User: The target is a HIT domain-containing protein.

Target sequence: MCVFCNKINFILENELAGAFYDTSPVNKGHMLIIPKKHKVDYFDLSIEEKIAIDKLLQEGKQLLDEKYQPDAYNIGANCGVDAGQSILHCHIHLIPRYHGDMLEPKGGVRGVIPSKHAY

Starting minibinder: SRRAMKIKEMNEILNKLHGKLPEEDMNELMMLFFAMASVSPDDDEEFEKLYEELKEEVKRKASQ

This is the structural model for those sequences.
Amino acid sequence: MCVFCNKINFILENELAGAFYDTSPVNKGHMLIIPKKHKVDYFDLSIEEKIAIDKLLQEGKQLLDEKYQPDAYNIGANCGVDAGQSILHCHIHLIPRYHGDMLEPKGGVRGVIPSKHAY
Amino acid sequence: SRRAMKIKEMNEILNKLHGKLPEEDMNELMMLFFAMASVSPDDDEEFEKLYEELKEEVKRKASQ
Repeated sequence: MCVFCNKINFILENELAGAFYDTSPVNKGHMLIIPKKHKVDYFDLSIEEKIAIDKLLQEGKQLLDEKYQPDAYNIGANCGVDAGQSILHCHIHLIPRYHGDMLEPKGGVRGVIPSKHAY
Repeated sequence: SRRAMKIKEMNEILNKLHGKLPEEDMNELMMLFFAMASVSPDDDEEFEKLYEELKEEVKRKASQ
């Protein structure tokens, strides 16, 4: 039983996970998906938690498609301080992308190291 | 901003508690943290309420 989950404005939820909007979004509709149990990063998740999170990723994409009609998506997680993780609780980013939001989008997640973005 | 500083403060406290509390207590603290951190930018009253509640819960659980 999740004692404080009702205080989170989850837009999507299942037994093991919940999704809510990032209040510092990369783009409009940027969602975070989290396990309800304290897990430090993606690699600490059980198989059941991964399935639950994937279901919310699918539902989140459908909801965002309907609400914002984005042109594309990035999915990602920062696993470890050296990858930029600051909150030590697993959170998966679902980031809607819109035509023109970046001058040269080719490369995508390679841009976690900006000098390596282009190839 | 004042909200960003309080989020950072609580994040640092919770990171130091990682691995030092019962698993259920950490689950509860992290959910309350996300409740606070996800409050609409337009609702300072709800943010401050959850911030104070999180501080009290941290104190209560750390004193057990």

Reply: All structures and binding outcomes here are computed predictions, not measurements.

User: Is the binder substitution A35L beneficial, detrimental, or neutral?

Reply: Strongly detrimental, by prediction. A35, in helix 2, rests against target K7 and I8, and with leucine no reliable complex emerges. The space probably cannot hold a larger side chain. The starting design remains the baseline.

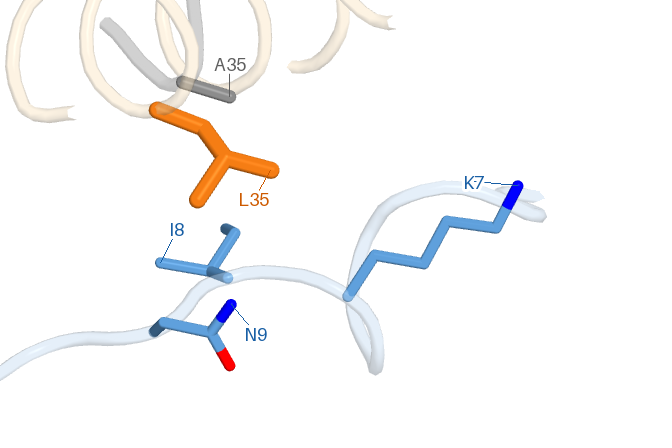
A35L beside target K7, I8 and N9, with the old side chain gray, the new one orange and target residues blue. Here and below, any dashes link polar atoms that lie close in one sampled model; only those that persist from model to model count as bonds in the text.

User: Following M31W, how does the binder compare with the baseline?

Reply: It is predicted to bind far worse, so M31 stays. This helix 2 methionine nestles among target C2, C5, I8, I34 and K36. Tryptophan leaves the binder's placement uncertain, perhaps because its rigid rings cannot fit where a flexible chain does.

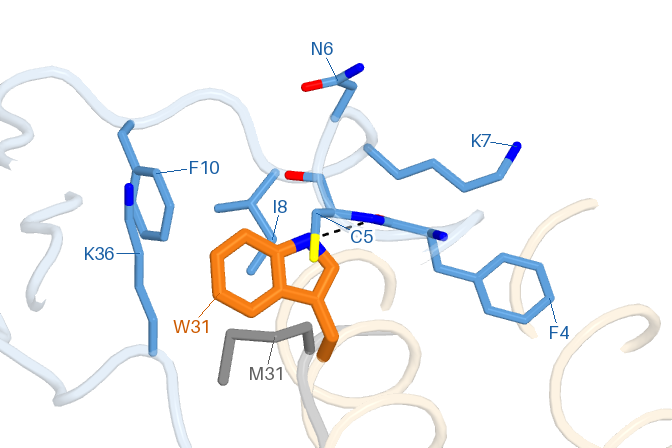
M31W among target F4, C5, I8 and K36.

User: Would M26H bind better or worse?

Reply: Worse, in the prediction, so it is dropped. Either residue touches target H38 from helix 2, but binder H18 loses its hydrogen bond to that histidine and its contact with target V40, while binder L50 leaves target K7. The cost may be indirect.

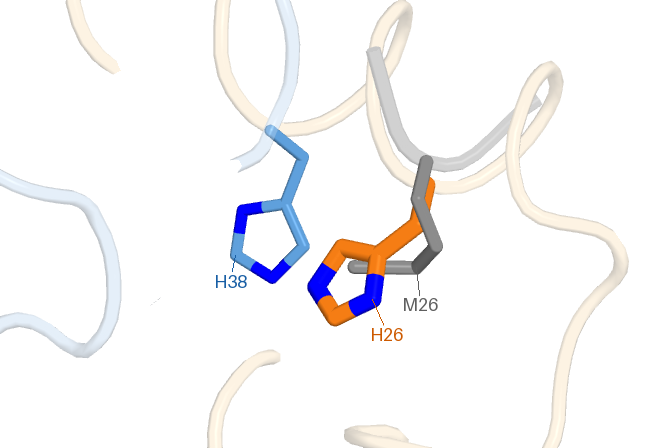
M26H next to target H38.

User: Suppose someone swaps in F34H. Is that an upgrade?

Reply: No, a large predicted downgrade. F34, in helix 2, lies against target F20, I34, I87 and H89, and histidine yields no dependable binding mode. This mostly greasy patch likely suits a nonpolar ring. The baseline holds.

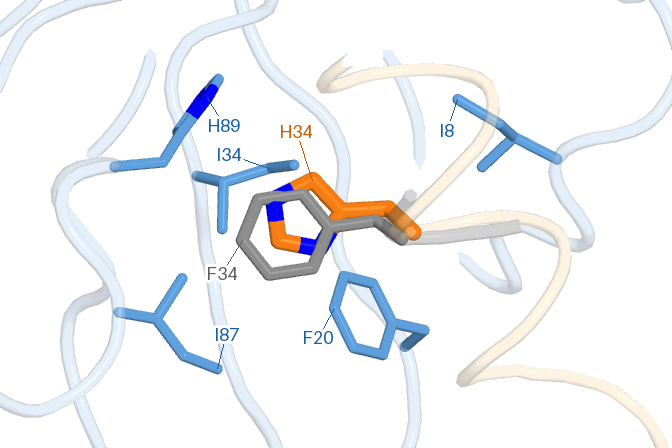
F34H amid target F20, I34, I87 and H89.

User: Evaluate F34P: better binder, worse binder, or equivalent?

Reply: A far worse binder as modelled, with no convincing complex. Proline removes the ring that meets that same patch and probably distorts helix 2 as well. F34 stays.

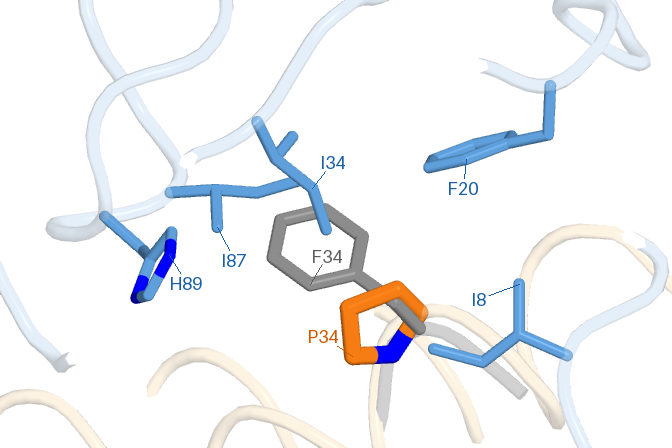
F34P laid onto the baseline's pose, near target F20, I34, I87 and H89.

User: Should N27S go into affinity maturation?

Reply: Yes; it is predicted to boost binding and enters the baseline. Serine preserves this helix 2 position's contact with target K37 and hydrogen bond to the target's H38 backbone, and adds packing against H38. A shorter polar side chain may fit more easily.

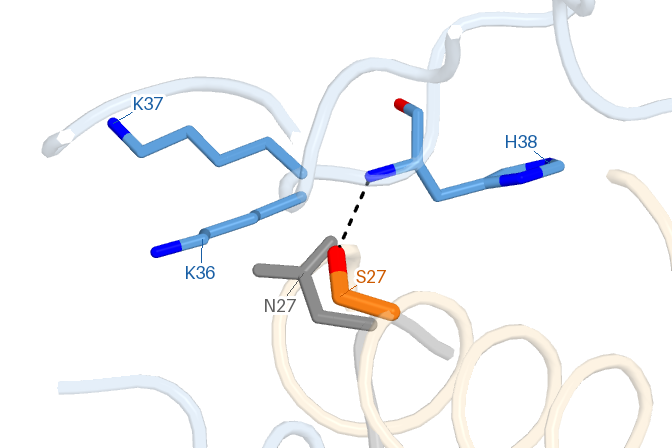
N27S alongside target K36, K37 and H38.

User: Which label fits N11E: beneficial, detrimental, or neutral?

Reply: Beneficial, by prediction, and it is carried forward. N11, in helix 1, hydrogen-bonds to the target's S86 backbone and touches I87; glutamate bonds to S86 and lies against both. Binder L14 and N15 also gain contact with target I87, and N15 bonds to the target's L88 backbone, suggesting a better-seated helix.

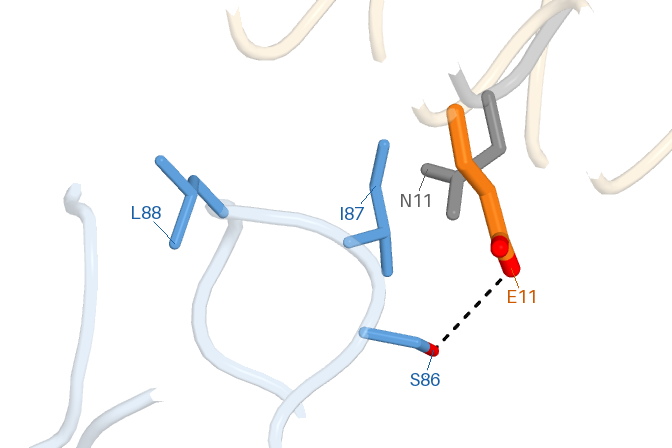
N11E by target S86, I87 and L88.

User: Following D43N and A62L together, how does binding compare?

Reply: It is computed to be better, and both join the baseline. Neither binder position, 43 in a loop or 62 in helix 3, touches the target consistently before or after. The contacts don't explain the gain, and neither substitution can be credited alone.

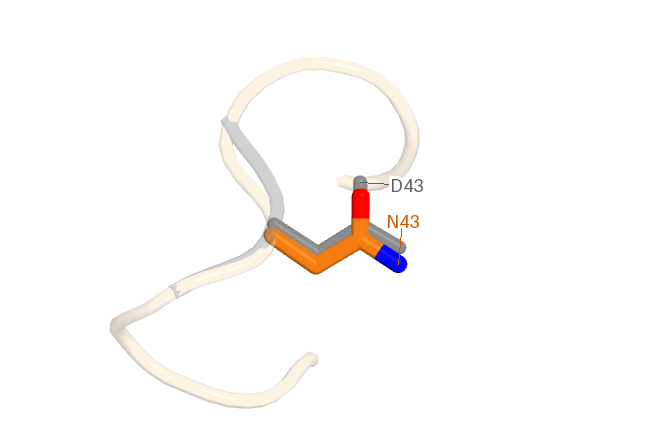
D43N, with no target residue close enough to draw.

User: Would N15V with A35I bind better or worse?

Reply: Far worse, by prediction, with no trustworthy placement, so both are discarded. Valine cannot make N15's side-chain hydrogen bonds to the target backbone at S86 and L88, and isoleucine may crowd target K7 and I8. Either could be responsible.

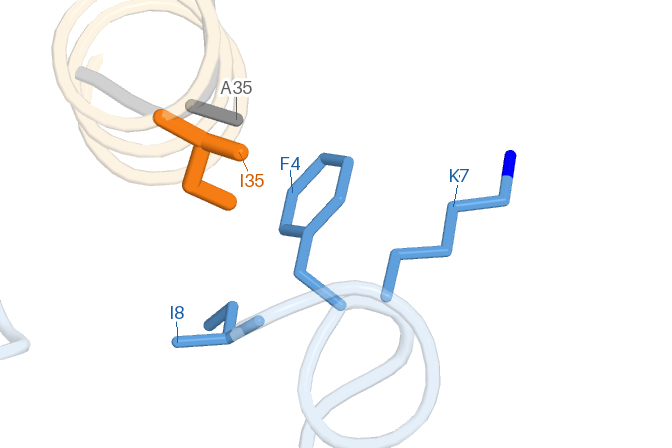
A35I near target F4, K7 and I8.

User: Suppose M31K and A35D go in together. An upgrade?

Reply: No, a steep predicted downgrade, and the baseline stands. Both original residues touch target I8, and the variant has no well-defined bound position. Burying charges on this largely nonpolar surface is probably costly, though this round cannot separate the two.

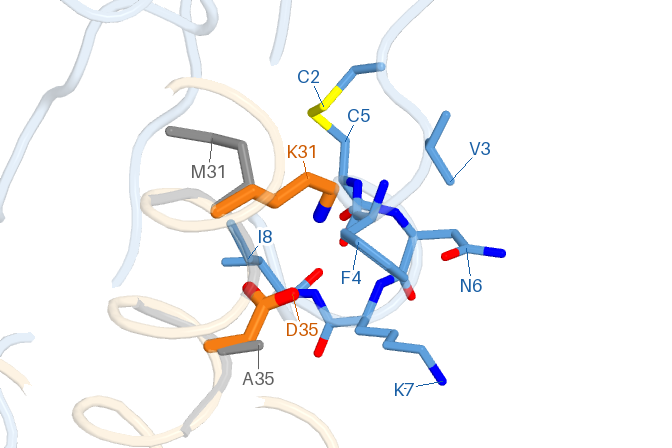
M31K and A35D laid onto the baseline's pose, near target C2, F4, C5, K7 and I8.

User: Evaluate E23K: better, worse, or equivalent?

Reply: A much worse binder, as computed, so E23 stays. From helix 2, glutamate grazes target K37 and H38; lysine grazes only H38. Binder H18 loses its hydrogen bond to target H38, and other contacts come and go. Repulsion from target K37 is a plausible cause.

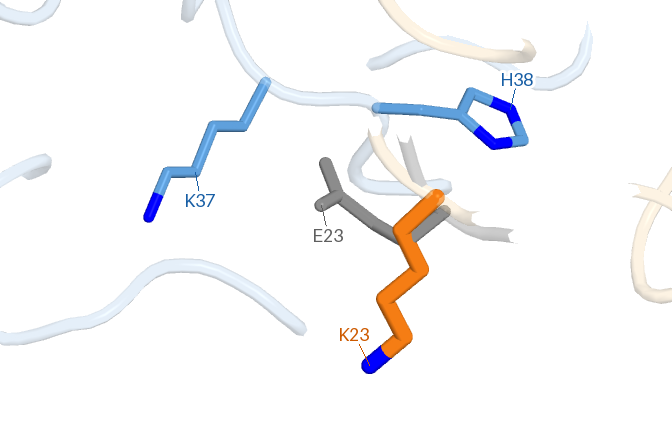
E23K near target K37 and H38.

User: Should E11N go into the maturation round?

Reply: No; it is expected to undermine binding, so E11 stays. Asparagine still bonds to the target's S86 backbone and touches I87, but binder L14, N15 and M30 all lose contact with I87. This supports the idea that glutamate helps seat its neighbors.

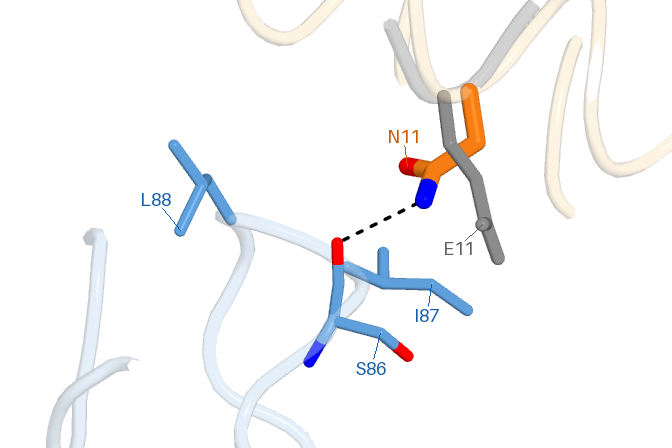
E11N beside target S86, I87 and L88.

User: Choose a label for S27N with E52K: beneficial, detrimental, or neutral.

Reply: Detrimental, by prediction; neither is kept. Binder position 27 retains its contacts with target K37 and H38, and 52, in helix 3, has no stable contact either way, but binder M31 loses target H89. Undoing N27S probably contributes, while E52K's share is unknown.

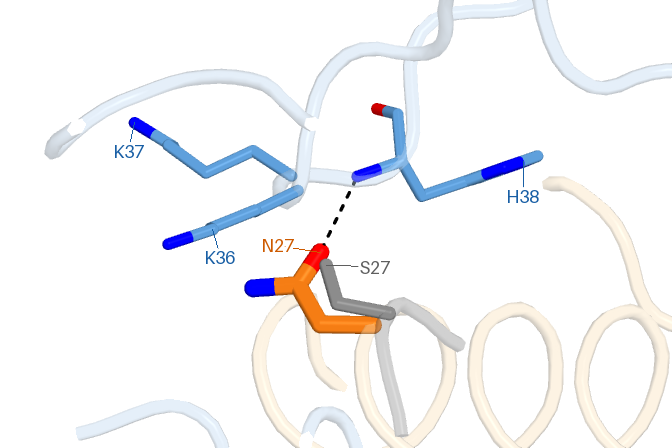
S27N by target K36, K37 and H38.

User: Following M31F and A37K, how does the binder compare?

Reply: It is predicted to bind far worse, and the baseline holds. Phenylalanine trades target H89 for F10, position 37 in helix 2 keeps its backbone hydrogen bond to target T23, and binder F34 gains target H91. These modest shifts neither explain the drop nor single out one substitution.

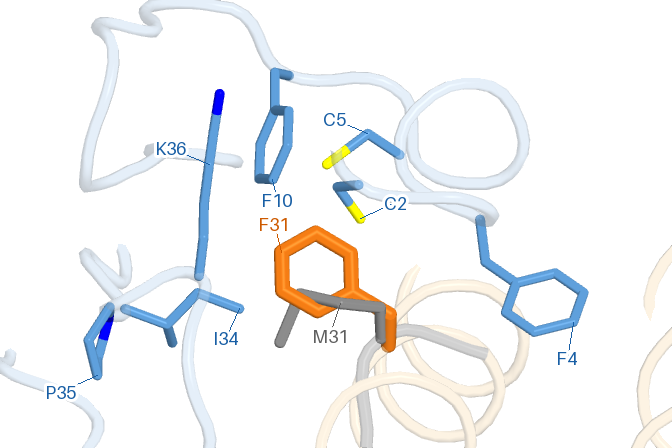
M31F among target C2, F4, C5, F10, I34 and K36.

User: Would M31E bind better or worse?

Reply: Far worse, as modelled, so it is rejected. Methionine reaches target C2, F4, C5, I8, I34, K36 and H89, whereas glutamate keeps only I8. Binder E28 also loses target V3. A carboxylate seems poorly suited to this largely hydrophobic pocket.

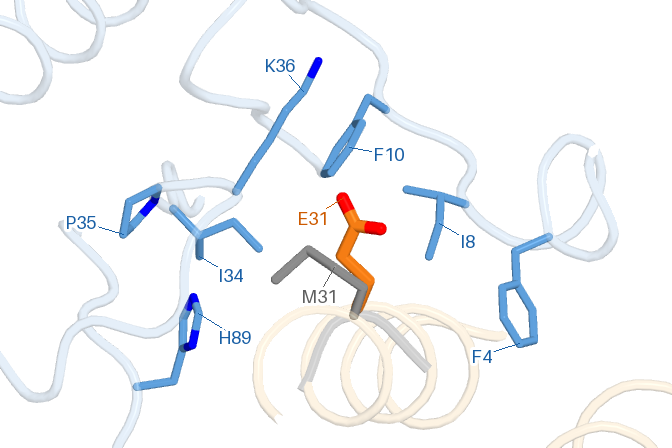
M31E near target F4, I8, I34, K36 and H89.

User: Would swapping in E57R be an upgrade?

Reply: No, a predicted downgrade, so E57 stays. Both side chains meet target F4 from helix 3, but binder E28 loses target V3. A positive charge may be less welcome here, though the contacts offer little explanation.

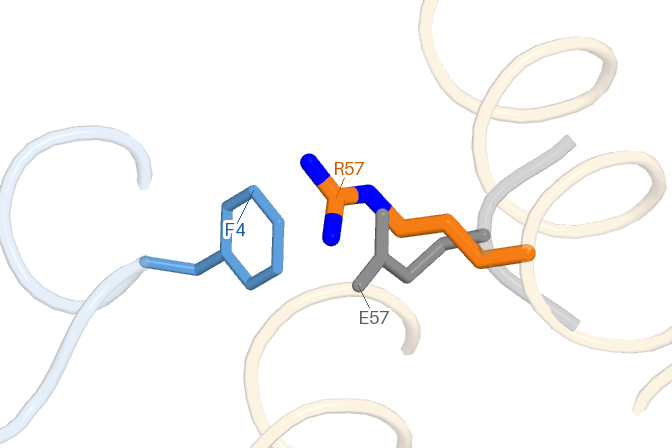
E57R next to target F4.

User: Evaluate F33L: better, worse, or equivalent?

Reply: A far worse binder, by prediction, so F33 remains. Its ring leans on target I87 from helix 2, and leucine gives no credible docked arrangement. Hydrophobicity alone seems insufficient; the ring's size or shape probably matters.

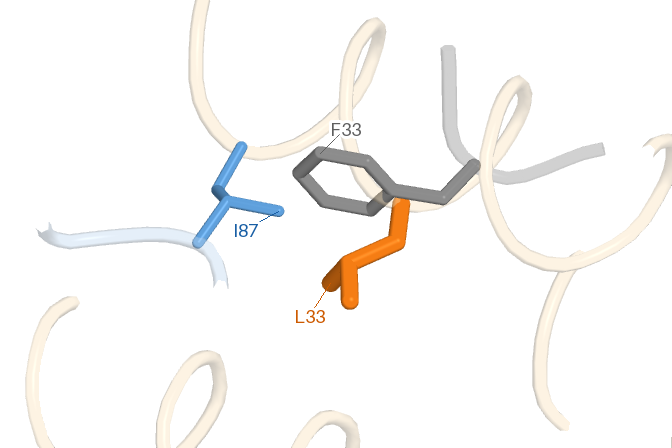
F33L beside target I87.

User: Which design is best overall, and what does this target want?

Reply: The best carries N11E, N27S, D43N and A62L, and is predicted to bind far better than the start, with a confidently modelled interface.

Final sequence: SRRAMKIKEMEEILNKLHGKLPEEDMSELMMLFFAMASVSPDNDEEFEKLYEELKEEVKRKLSQ

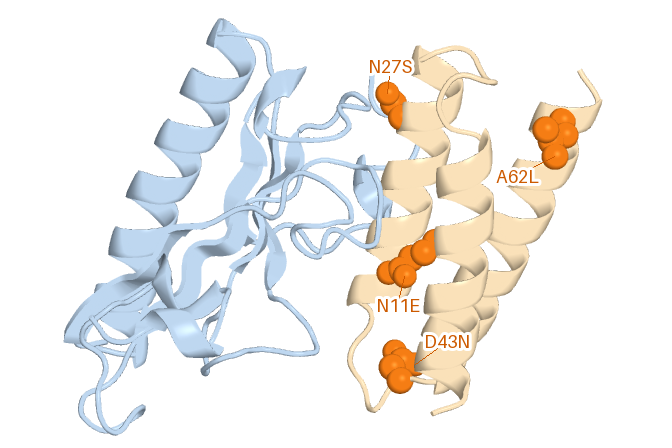
The final complex, with the target pale blue, the binder pale orange and side chains that differ from the start as orange spheres.

The predictions favor a closely fitted nonpolar face on binder helix 2: flexible M31 among target F4, I8 and I34, aromatic F33 and F34 against target I87, and small A35 beside target K7 and I8. Around it, they favor hydrogen-bonding side chains: binder E11 and N15 along the target's S86 to L88 loop, and binder H18 and S27 at target H38. They also prefer keeping binder M26 and acidic E23 and E57, and adding N43 and L62 as a pair.

On the binder, they disfavor rings or charge at 31, histidine or proline at 34, leucine at 33, extra bulk at 35, and positive charge at 23 or 57.